# A minibinder for an Escherichia coli SDR family oxidoreductase

The target is an SDR family oxidoreductase from Escherichia coli: AHDVPLGCAPDEYDDLISGTCSHLPKLNKVLDFGRADWDPMIDVNLTAAFELSYEAAKIMIPQKSGKIINICSLFSYLGGQWSPAYSATKHALAGFTKAYCDELGQYNIQVNGIAPGYYATDITLATRSNPETNQRVLDHIPANRWGDTQDLMGAAVFLASPASNYVNGHLLVVDGGYLVR

The starting binder is: MTVIFVLGEEDSEEAARRIARAARRRTGPAAVLVYLRLPSGRYAVYMLSVDPEIARAFAEATGGEVDDD

This is the structural model for those sequences.
Amino acid sequence: AHDVPLGCAPDEYDDLISGTCSHLPKLNKVLDFGRADWDPMIDVNLTAAFELSYEAAKIMIPQKSGKIINICSLFSYLGGQWSPAYSATKHALAGFTKAYCDELGQYNIQVNGIAPGYYATDITLATRSNPETNQRVLDHIPANRWGDTQDLMGAAVFLASPASNYVNGHLLVVDGGYLVR
Amino acid sequence: MTVIFVLGEEDSEEAARRIARAARRRTGPAAVLVYLRLPSGRYAVYMLSVDPEIARAFAEATGGEVDDD
């Protein structure tokens, strides 16, 4: 397709490398967060995930096996200012995970999610490089460090393997303890 | 959007590519498919993500292959 979502287009990636965009998800105050910010977020984070899961279910049901793992967020649990569409999609994915679990469990299909906390990525670099904002984030994390990709891989492997065959409808939080503090 | 799904071995690659195409109708070419075959050979694991940093990290950590087209 020639049309791409605005937030993830390759051209916008180059702009992010040039250093002017400091946020994902899209951040705007309430009265500035309109449908132009809302609709693409719903489309990419929620509807696309549903379509993928629907197509996967068509394959998994006849074979009586399969696993779906949705990547959710701390914002499946929290509100968060200036990004209501992101929070809405991540809460919706949590509900969707449960609904698909409830329907598909009878076919030996597990549907779960992972809820990552705050991770050291390009998007968080500005926050991590500023001593005050970095410390504010770390003060909320019992593990006293940002997460990295290895921290998520164990959860992904566990949920993708037979070891989790009786885990279903669950969001596995991988956040260094953020949500308990 | 990032989703991981596990399919059986038979015809799973073609099915995964069909699923990726369906998702790309909404995301455009930003959605990248990463796949790896489990040691048992019975299952394949796929990640579809619009976040290239996460996709590459997953591929590097697992030995999976990135399918850019």
């Amino acid at each position: 397709a020639h049309d791409v979502p605005l937030g993830c287009a390759p051209d916008e990636y180059d702009d992010l490398i040039s250093g002017t965009c400091s946020h994902l998800p899209k951040l705007n105050k309430v009265l500035d967060f309109g449908r132009a910010d809302w609709d693409p977020m719903i489309d990419v984070n929620l509807t696309a995930a549903f379509e993928l899961s629907y197509e996967a279910a068509k394959i998994m049901i006849p074979q009586k096996s399969g696993k779906i793992i949705n990547i959710c967020s701390l914002f499946s649990y929290l509100g968060g200012q200036w990004s209501p569409a992101y929070s809405a999609t991540k809460h919706a994915l949590a509900g969707f995970t449960k609904a698909y679990c409830d329907e598909l469990g009878q076919y030996n299909i597990q549907v779960n999610g992972i809820a990552p906390g705050y991770y050291a990525t390009d998007i968080t670099l500005a926050t991590r490089s500023n001593p005050e904002t970095n410390q504010r984030v770390l003060d909320h994390i019992p593990a006293n460090r940002w997460g990295d990709t290895q921290d998520l891989m164990g959860a992904a492997v566990f949920l993708a393997s037979p070891a989790s065959n009786y885990v279903n409808g669950h969001l596995l939080v991988v956040d260094g303890g953020y949500l308990v503090r | 959007m990032t989703v991981i799904f596990v399919l059986g071995e038979e015809d799973s690659e073609e099915a995964a590519r069909r699923i990726a195409r369906a998702a790309r109708r909404r995301t455009g070419p930003a959605a990248v498919l990463v796949y790896l075959r489990l040691p048992s050979g019975r299952y394949a694991v796929y990640m579809l993500s619009v976040d290239p940093e996460i996709a590459r990290a997953f591929a590097e950590a697992t030995g999976g292959e990135v399918d850019d087209d």

Nothing here is measured; every structure and every effect on binding is a model's prediction.

## The first helix, first strand and loops

We begin with A22E+R26H, in the binder's first helix. Ala22 grazes target Glu51 and Glu55, while Arg26 lies against target Thr47 and Ala48 and forms salt bridges with Asp43 and Glu51. The mutant scores below the starting design and cannot be placed reliably. Losing those bridges while adding an acid beside target acids may be the cause.

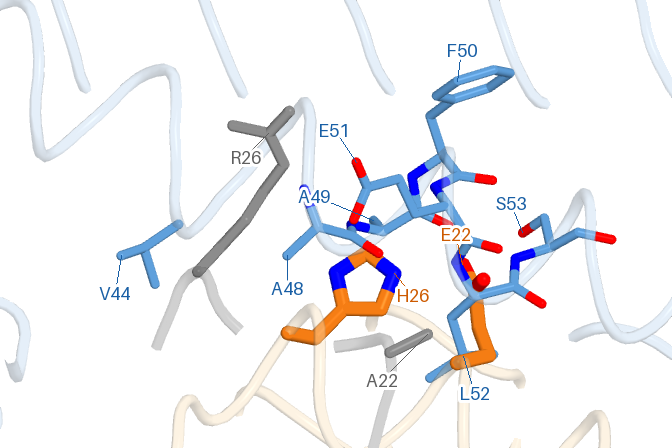
R26H and A22E are overlaid on the earlier pose near target Ala48, Glu51 and Leu52, with old side chains gray, new ones orange and target residues blue. Here and below, any dashes link polar atoms that lie close in one sampled model; the discussion ignores those that don't recur across predictions.

D51F+G64A changes two loop residues that have no lasting target contact. It is expected to help, and becomes the best design so far. Neither new side chain engages the target, so the cause is unclear, but the binder shifts. Its Phe5 gains target Ser53, Arg26 meets target Glu55, and Leu7 trades packing against target Met60 for a backbone hydrogen bond to Gln63. Binder Met1 leaves target Val44 and Asn45.

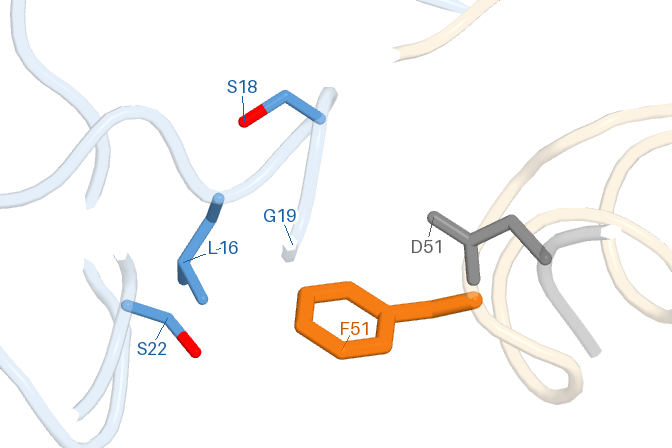
D51F is shown near target Leu16, Ser18 and Ser22, with the old binder overlaid on the new pose.

In I4L+A30G+F51D, the main contact residue is Ile4, whose backbone pairs the first strand with target Ile69 and which also packs against that residue. Binder Ala30 only brushes target Leu52. This mutant scores far below the best design so far, with no dependable pose. A β-branched residue may suit the strand better, though the edits cannot be separated.

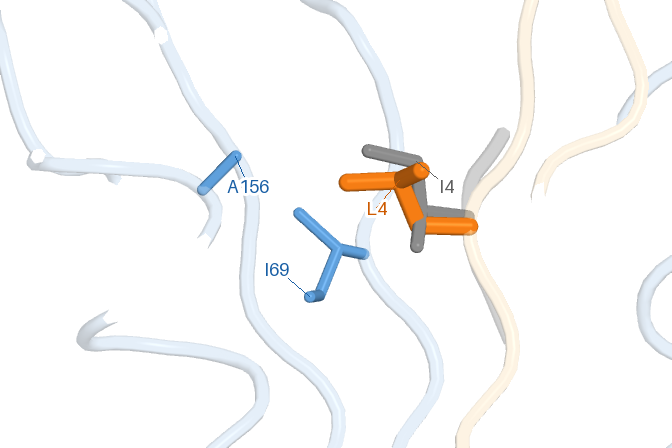
I4L is shown with target Ile69 and Ala156.

Next is L7K+E9K+R26Q+V50L. Leu7 bonds to target Gln63, Glu9 skims target Pro162, and Val50 has no stable partner. Arg26 now lies along target Glu55, Lys58 and Ile59, forming a salt bridge with the glutamate. The set is expected to hurt greatly. Its placement is uncertain, perhaps because it removes that bridge and adds lysines to the pairing strand.

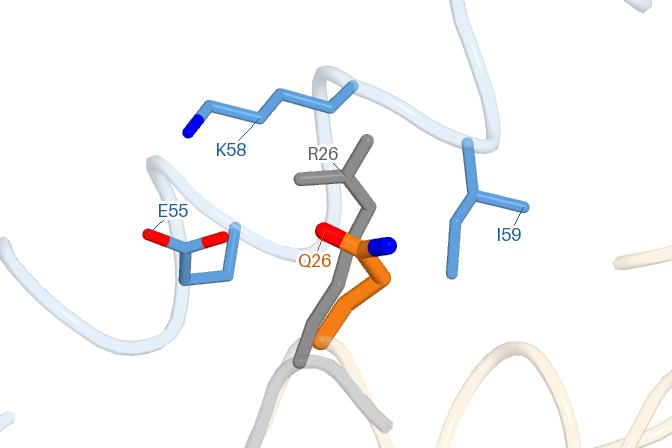
R26Q is overlaid on the earlier pose beside target Glu55, Lys58 and Ile59.

M1L+T2I+L7E alters Leu7 again, along with Met1, which rests on target Ala49, and Thr2, whose backbone pairs with target Ile71. It scores far below the best design so far. No trustworthy pose emerges, so disturbed strand pairing is only a guess.

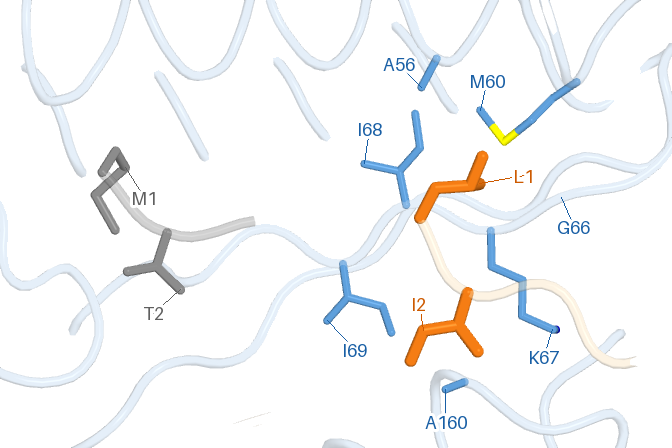
T2I and M1L are overlaid on the earlier pose, with target Met60, Lys67 and Ile69.

I19L+V66I combines a first-helix position that lightly touches target Ile59 and Gln63 with a loop position lacking steady contact. This mutant scores above the best design so far, and both edits are kept. Leu19 still only grazes target Ile59 and Ile66 gains no partner, so contacts do not explain the gain.

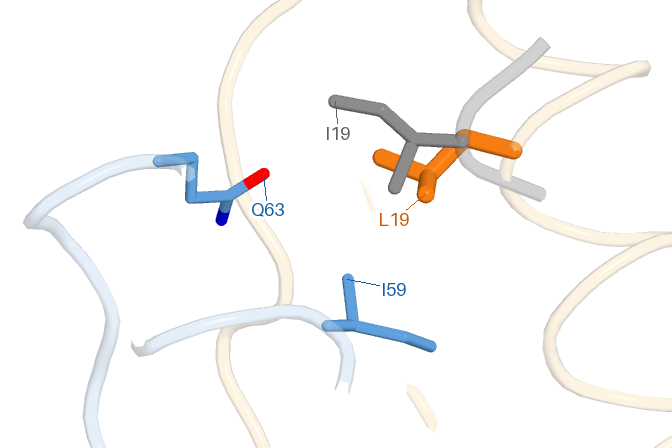
I19L is shown beside target Ile59 and Gln63.

## The sheet and its neighboring loops

F5V+E53H replaces a first-strand ring that sits among target Leu52, Ser53, Ala56 and Ile68, and a second-helix glutamate just reaching target Thr149. The pair is expected to hurt. Val5 contacts target Ala56 and Met60, His53 stays marginal, and binder Val3 and Met47 pick up target Leu52. Valine probably fills this largely hydrophobic patch less well than phenylalanine.

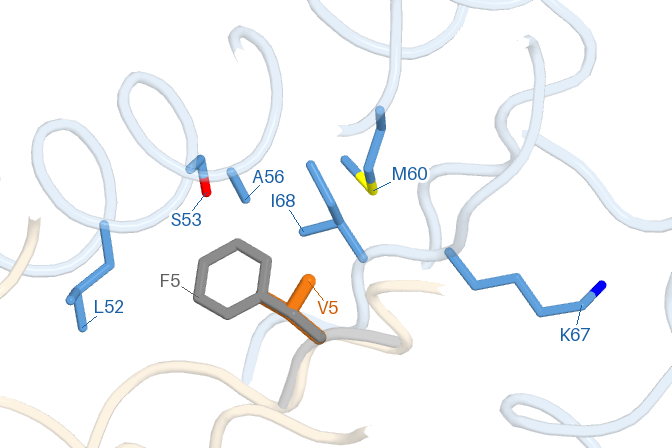
F5V is shown among target Leu52, Ala56, Met60 and Ile68.

Y35R+F51D edits the second strand and a loop, neither residue being in regular contact with the target. It scores below the best design so far. The replacements find no partners either, leaving no explanation at the interface.

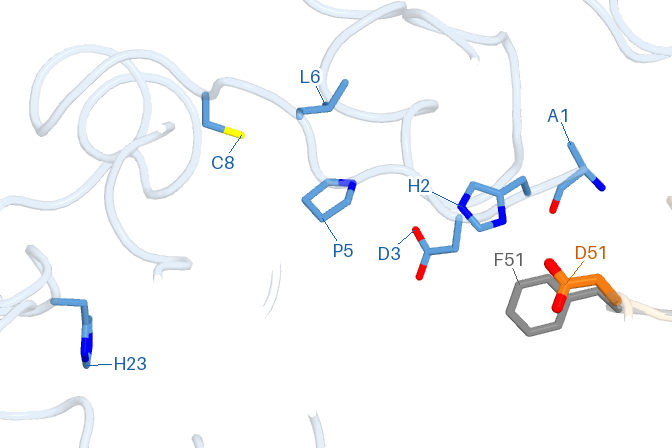
F51D is shown with target Asp3, Pro5, Leu6 and His23.

A22E+V34M+F51D pairs the same reversion with edits in the first helix and second strand, all at positions without persistent contacts. It scores far above the best design so far and takes its place. The new residues also make no steady contact, so an effect within the binder's fold is possible. A22E and F51D both appeared in losing mutants, which shows how little a combined result says about each edit.

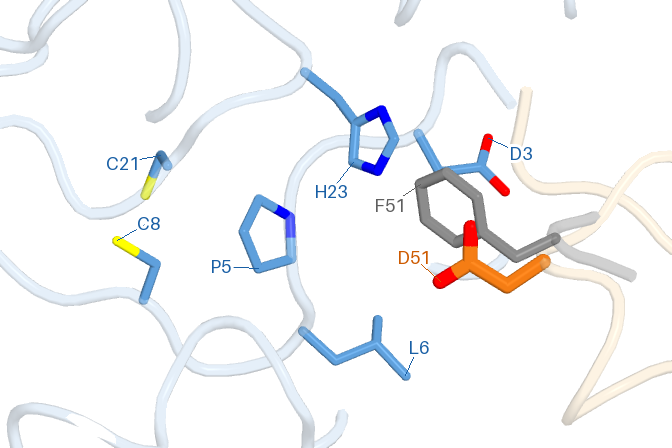
F51D is shown with target Leu6, Cys8, Cys21 and His23.

In D11E+Y35R+S49F+I54V, Asp11 and Tyr35 have no stable partners, third-strand Ser49 brushes target Leu52, and second-helix Ile54 skims target Thr149 and Met153. The combination is expected to help and is carried forward. Phe49 now packs against target Leu52, while contacts at the other positions are unchanged. Covering a leucine with an aromatic ring is a plausible benefit, but no mutant isolates it.

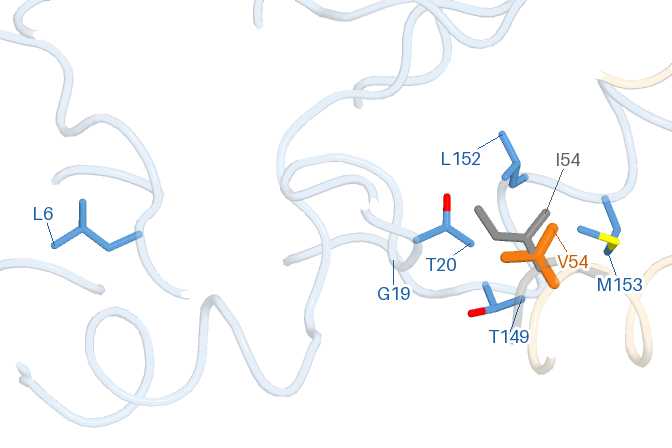
I54V is shown near target Thr149, Leu152 and Met153.

## The second helix and the paired strand

I4F+A57F+F58Y enlarges three contact residues: Ile4 on target Ile69, Ala57 on target Met153, and Phe58 on target Ala156, Val157 and Ala160. The result scores far below the best design so far. Phe4 adds target Ala160, Phe57 adds target Thr149 and Gln150, and Tyr58 exchanges target Ala160 for Met153. However, binder Leu19, Glu53 and Ala61 lose their holds on target Ile59, Thr149 and Met153, respectively. The added bulk may unseat an already close fit.

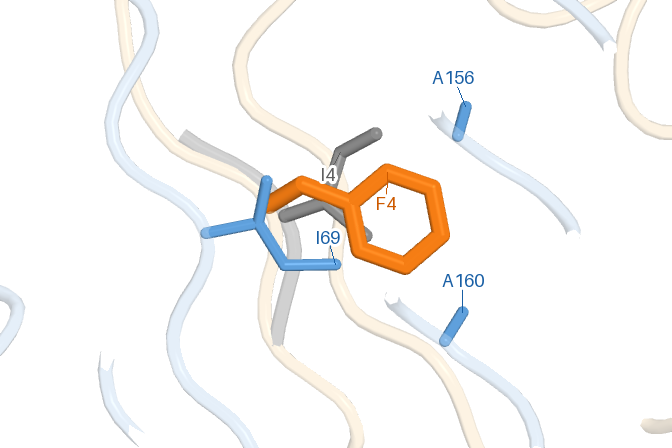
I4F is shown with target Ile69, Ala156 and Ala160.

T2F+E10L+Y46I removes the Thr2 side chain, which packs against target Ile71 and hydrogen-bonds to its backbone. Glu10 and Tyr46 merely graze target Gln63 and Ala160, respectively. These edits are expected to hurt badly. Phe2 keeps only the backbone pairing, and Leu10 and Ile46 have no lasting contact. Some packing is gained elsewhere, but the first helix loses contacts with target Leu52, Lys58 and Ile59. The missing threonine hydroxyl may contribute.

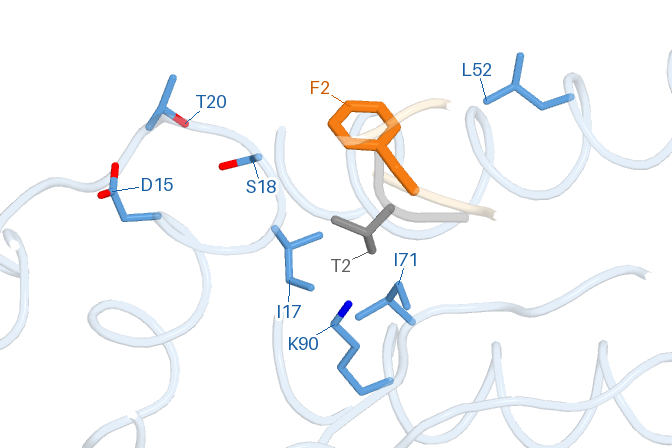
T2F is shown near target Ile17, Ile71 and Lys90.

E10F+D51T replaces Glu10, beside target Gln63, and Asp51, near the like-charged target Asp14. It scores far below the best design so far. Phe10 and Thr51 only brush target Gln63 and Leu16, respectively. Binder Phe5 and Thr62 gain packing, but Arg26 loses it against target Lys58 and Ile59, which may outweigh any relief of repulsion.

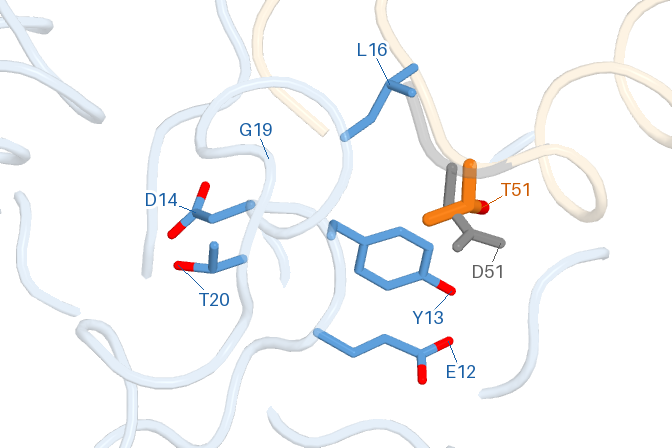
D51T is shown near target Asp14, Leu16 and Thr20.

T2V+D51K changes the threonine bonded to target Ile71 and reverses the charge near target Asp14. The pair is expected to hurt greatly. Yet Lys51 forms a salt bridge with target Asp15 and a backbone bond with Ile17, and Val2 keeps its strand pairing while adding target Ile17 and Ser18. The cost may lie in the lost hydroxyl bond and in contacts lost by binder Leu19, Glu53 and Ala61.

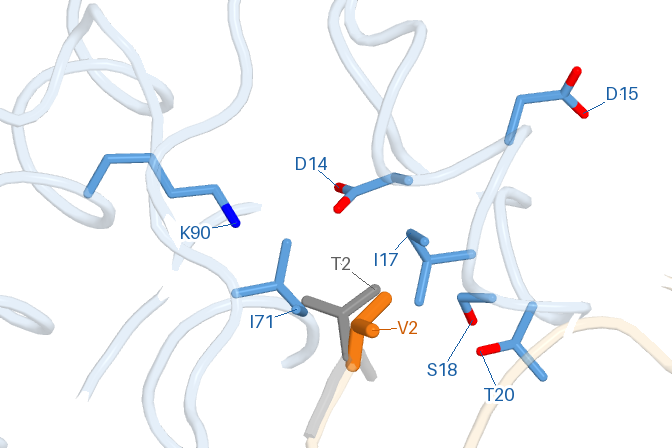
T2V is shown with target Ile17, Ser18 and Ile71.

F49M+F58I removes two rings, one on target Leu52 and the other on target Ala156, Val157 and Ala160. The mutant scores far below the best design so far and has no reliable placement. Both replacements are hydrophobic, suggesting that shape matters at one or both sites.

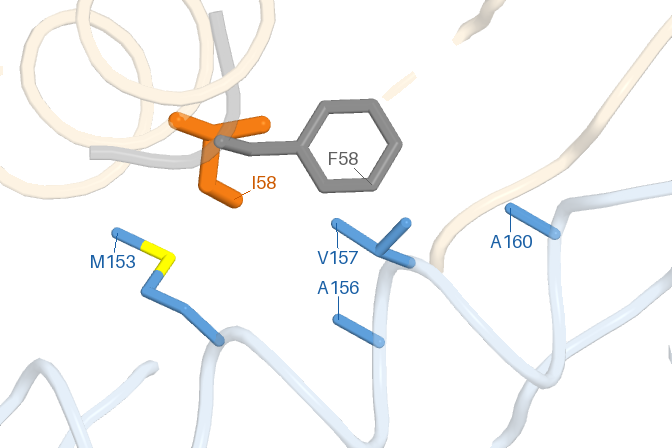
F58I is shown with target Met153, Ala156, Val157 and Ala160.

## The whole interface

The best design overall carries D11E+I19L+A22E+V34M+Y35R+S49F+I54V+G64A+V66I and scores far above the start: MTVIFVLGEEESEEAARRLAREARRRTGPAAVLMRLRLPSGRYAVYMLFVDPEVARAFAEATGAEIDDD

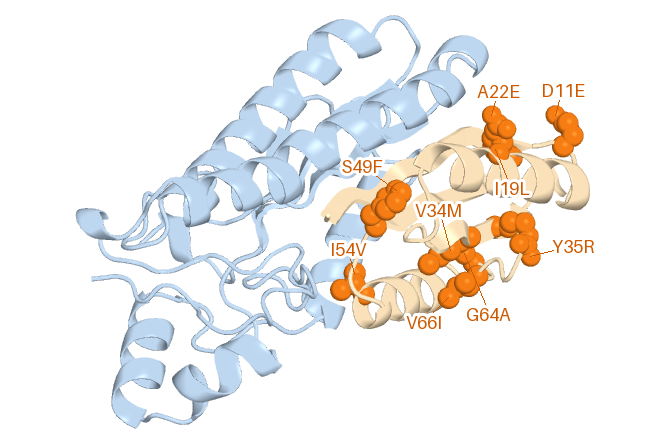
The final complex has the target pale blue and the binder pale orange, with side chains that differ from the start as orange spheres.

The predictions favor a binder strand whose Thr2, Ile4 and Val6 pair with the backbone of target Ile71, Ile69 and Lys67, apparently with a small hydroxyl-bearing residue at position 2 and a β-branched one at 4. They favor phenylalanine at binder positions 5 and 49, around target Leu52, and at 58, against target Ala156, Val157 and Ala160. On the flanks, they retain binder Leu19 on target Ile59, Arg26 bridging to target Glu55, Glu53 bonding to target Thr149, and small alanines at 57 and 61 against target Met153.

They disfavor mutants that charge Leu7, replace Thr2 or Arg26, remove the contacting rings or crowd the second helix, though each lesson comes from combined edits. Extra contacts alone do not ensure better predicted binding, and some of the predicted gains come from positions with no steady target contact.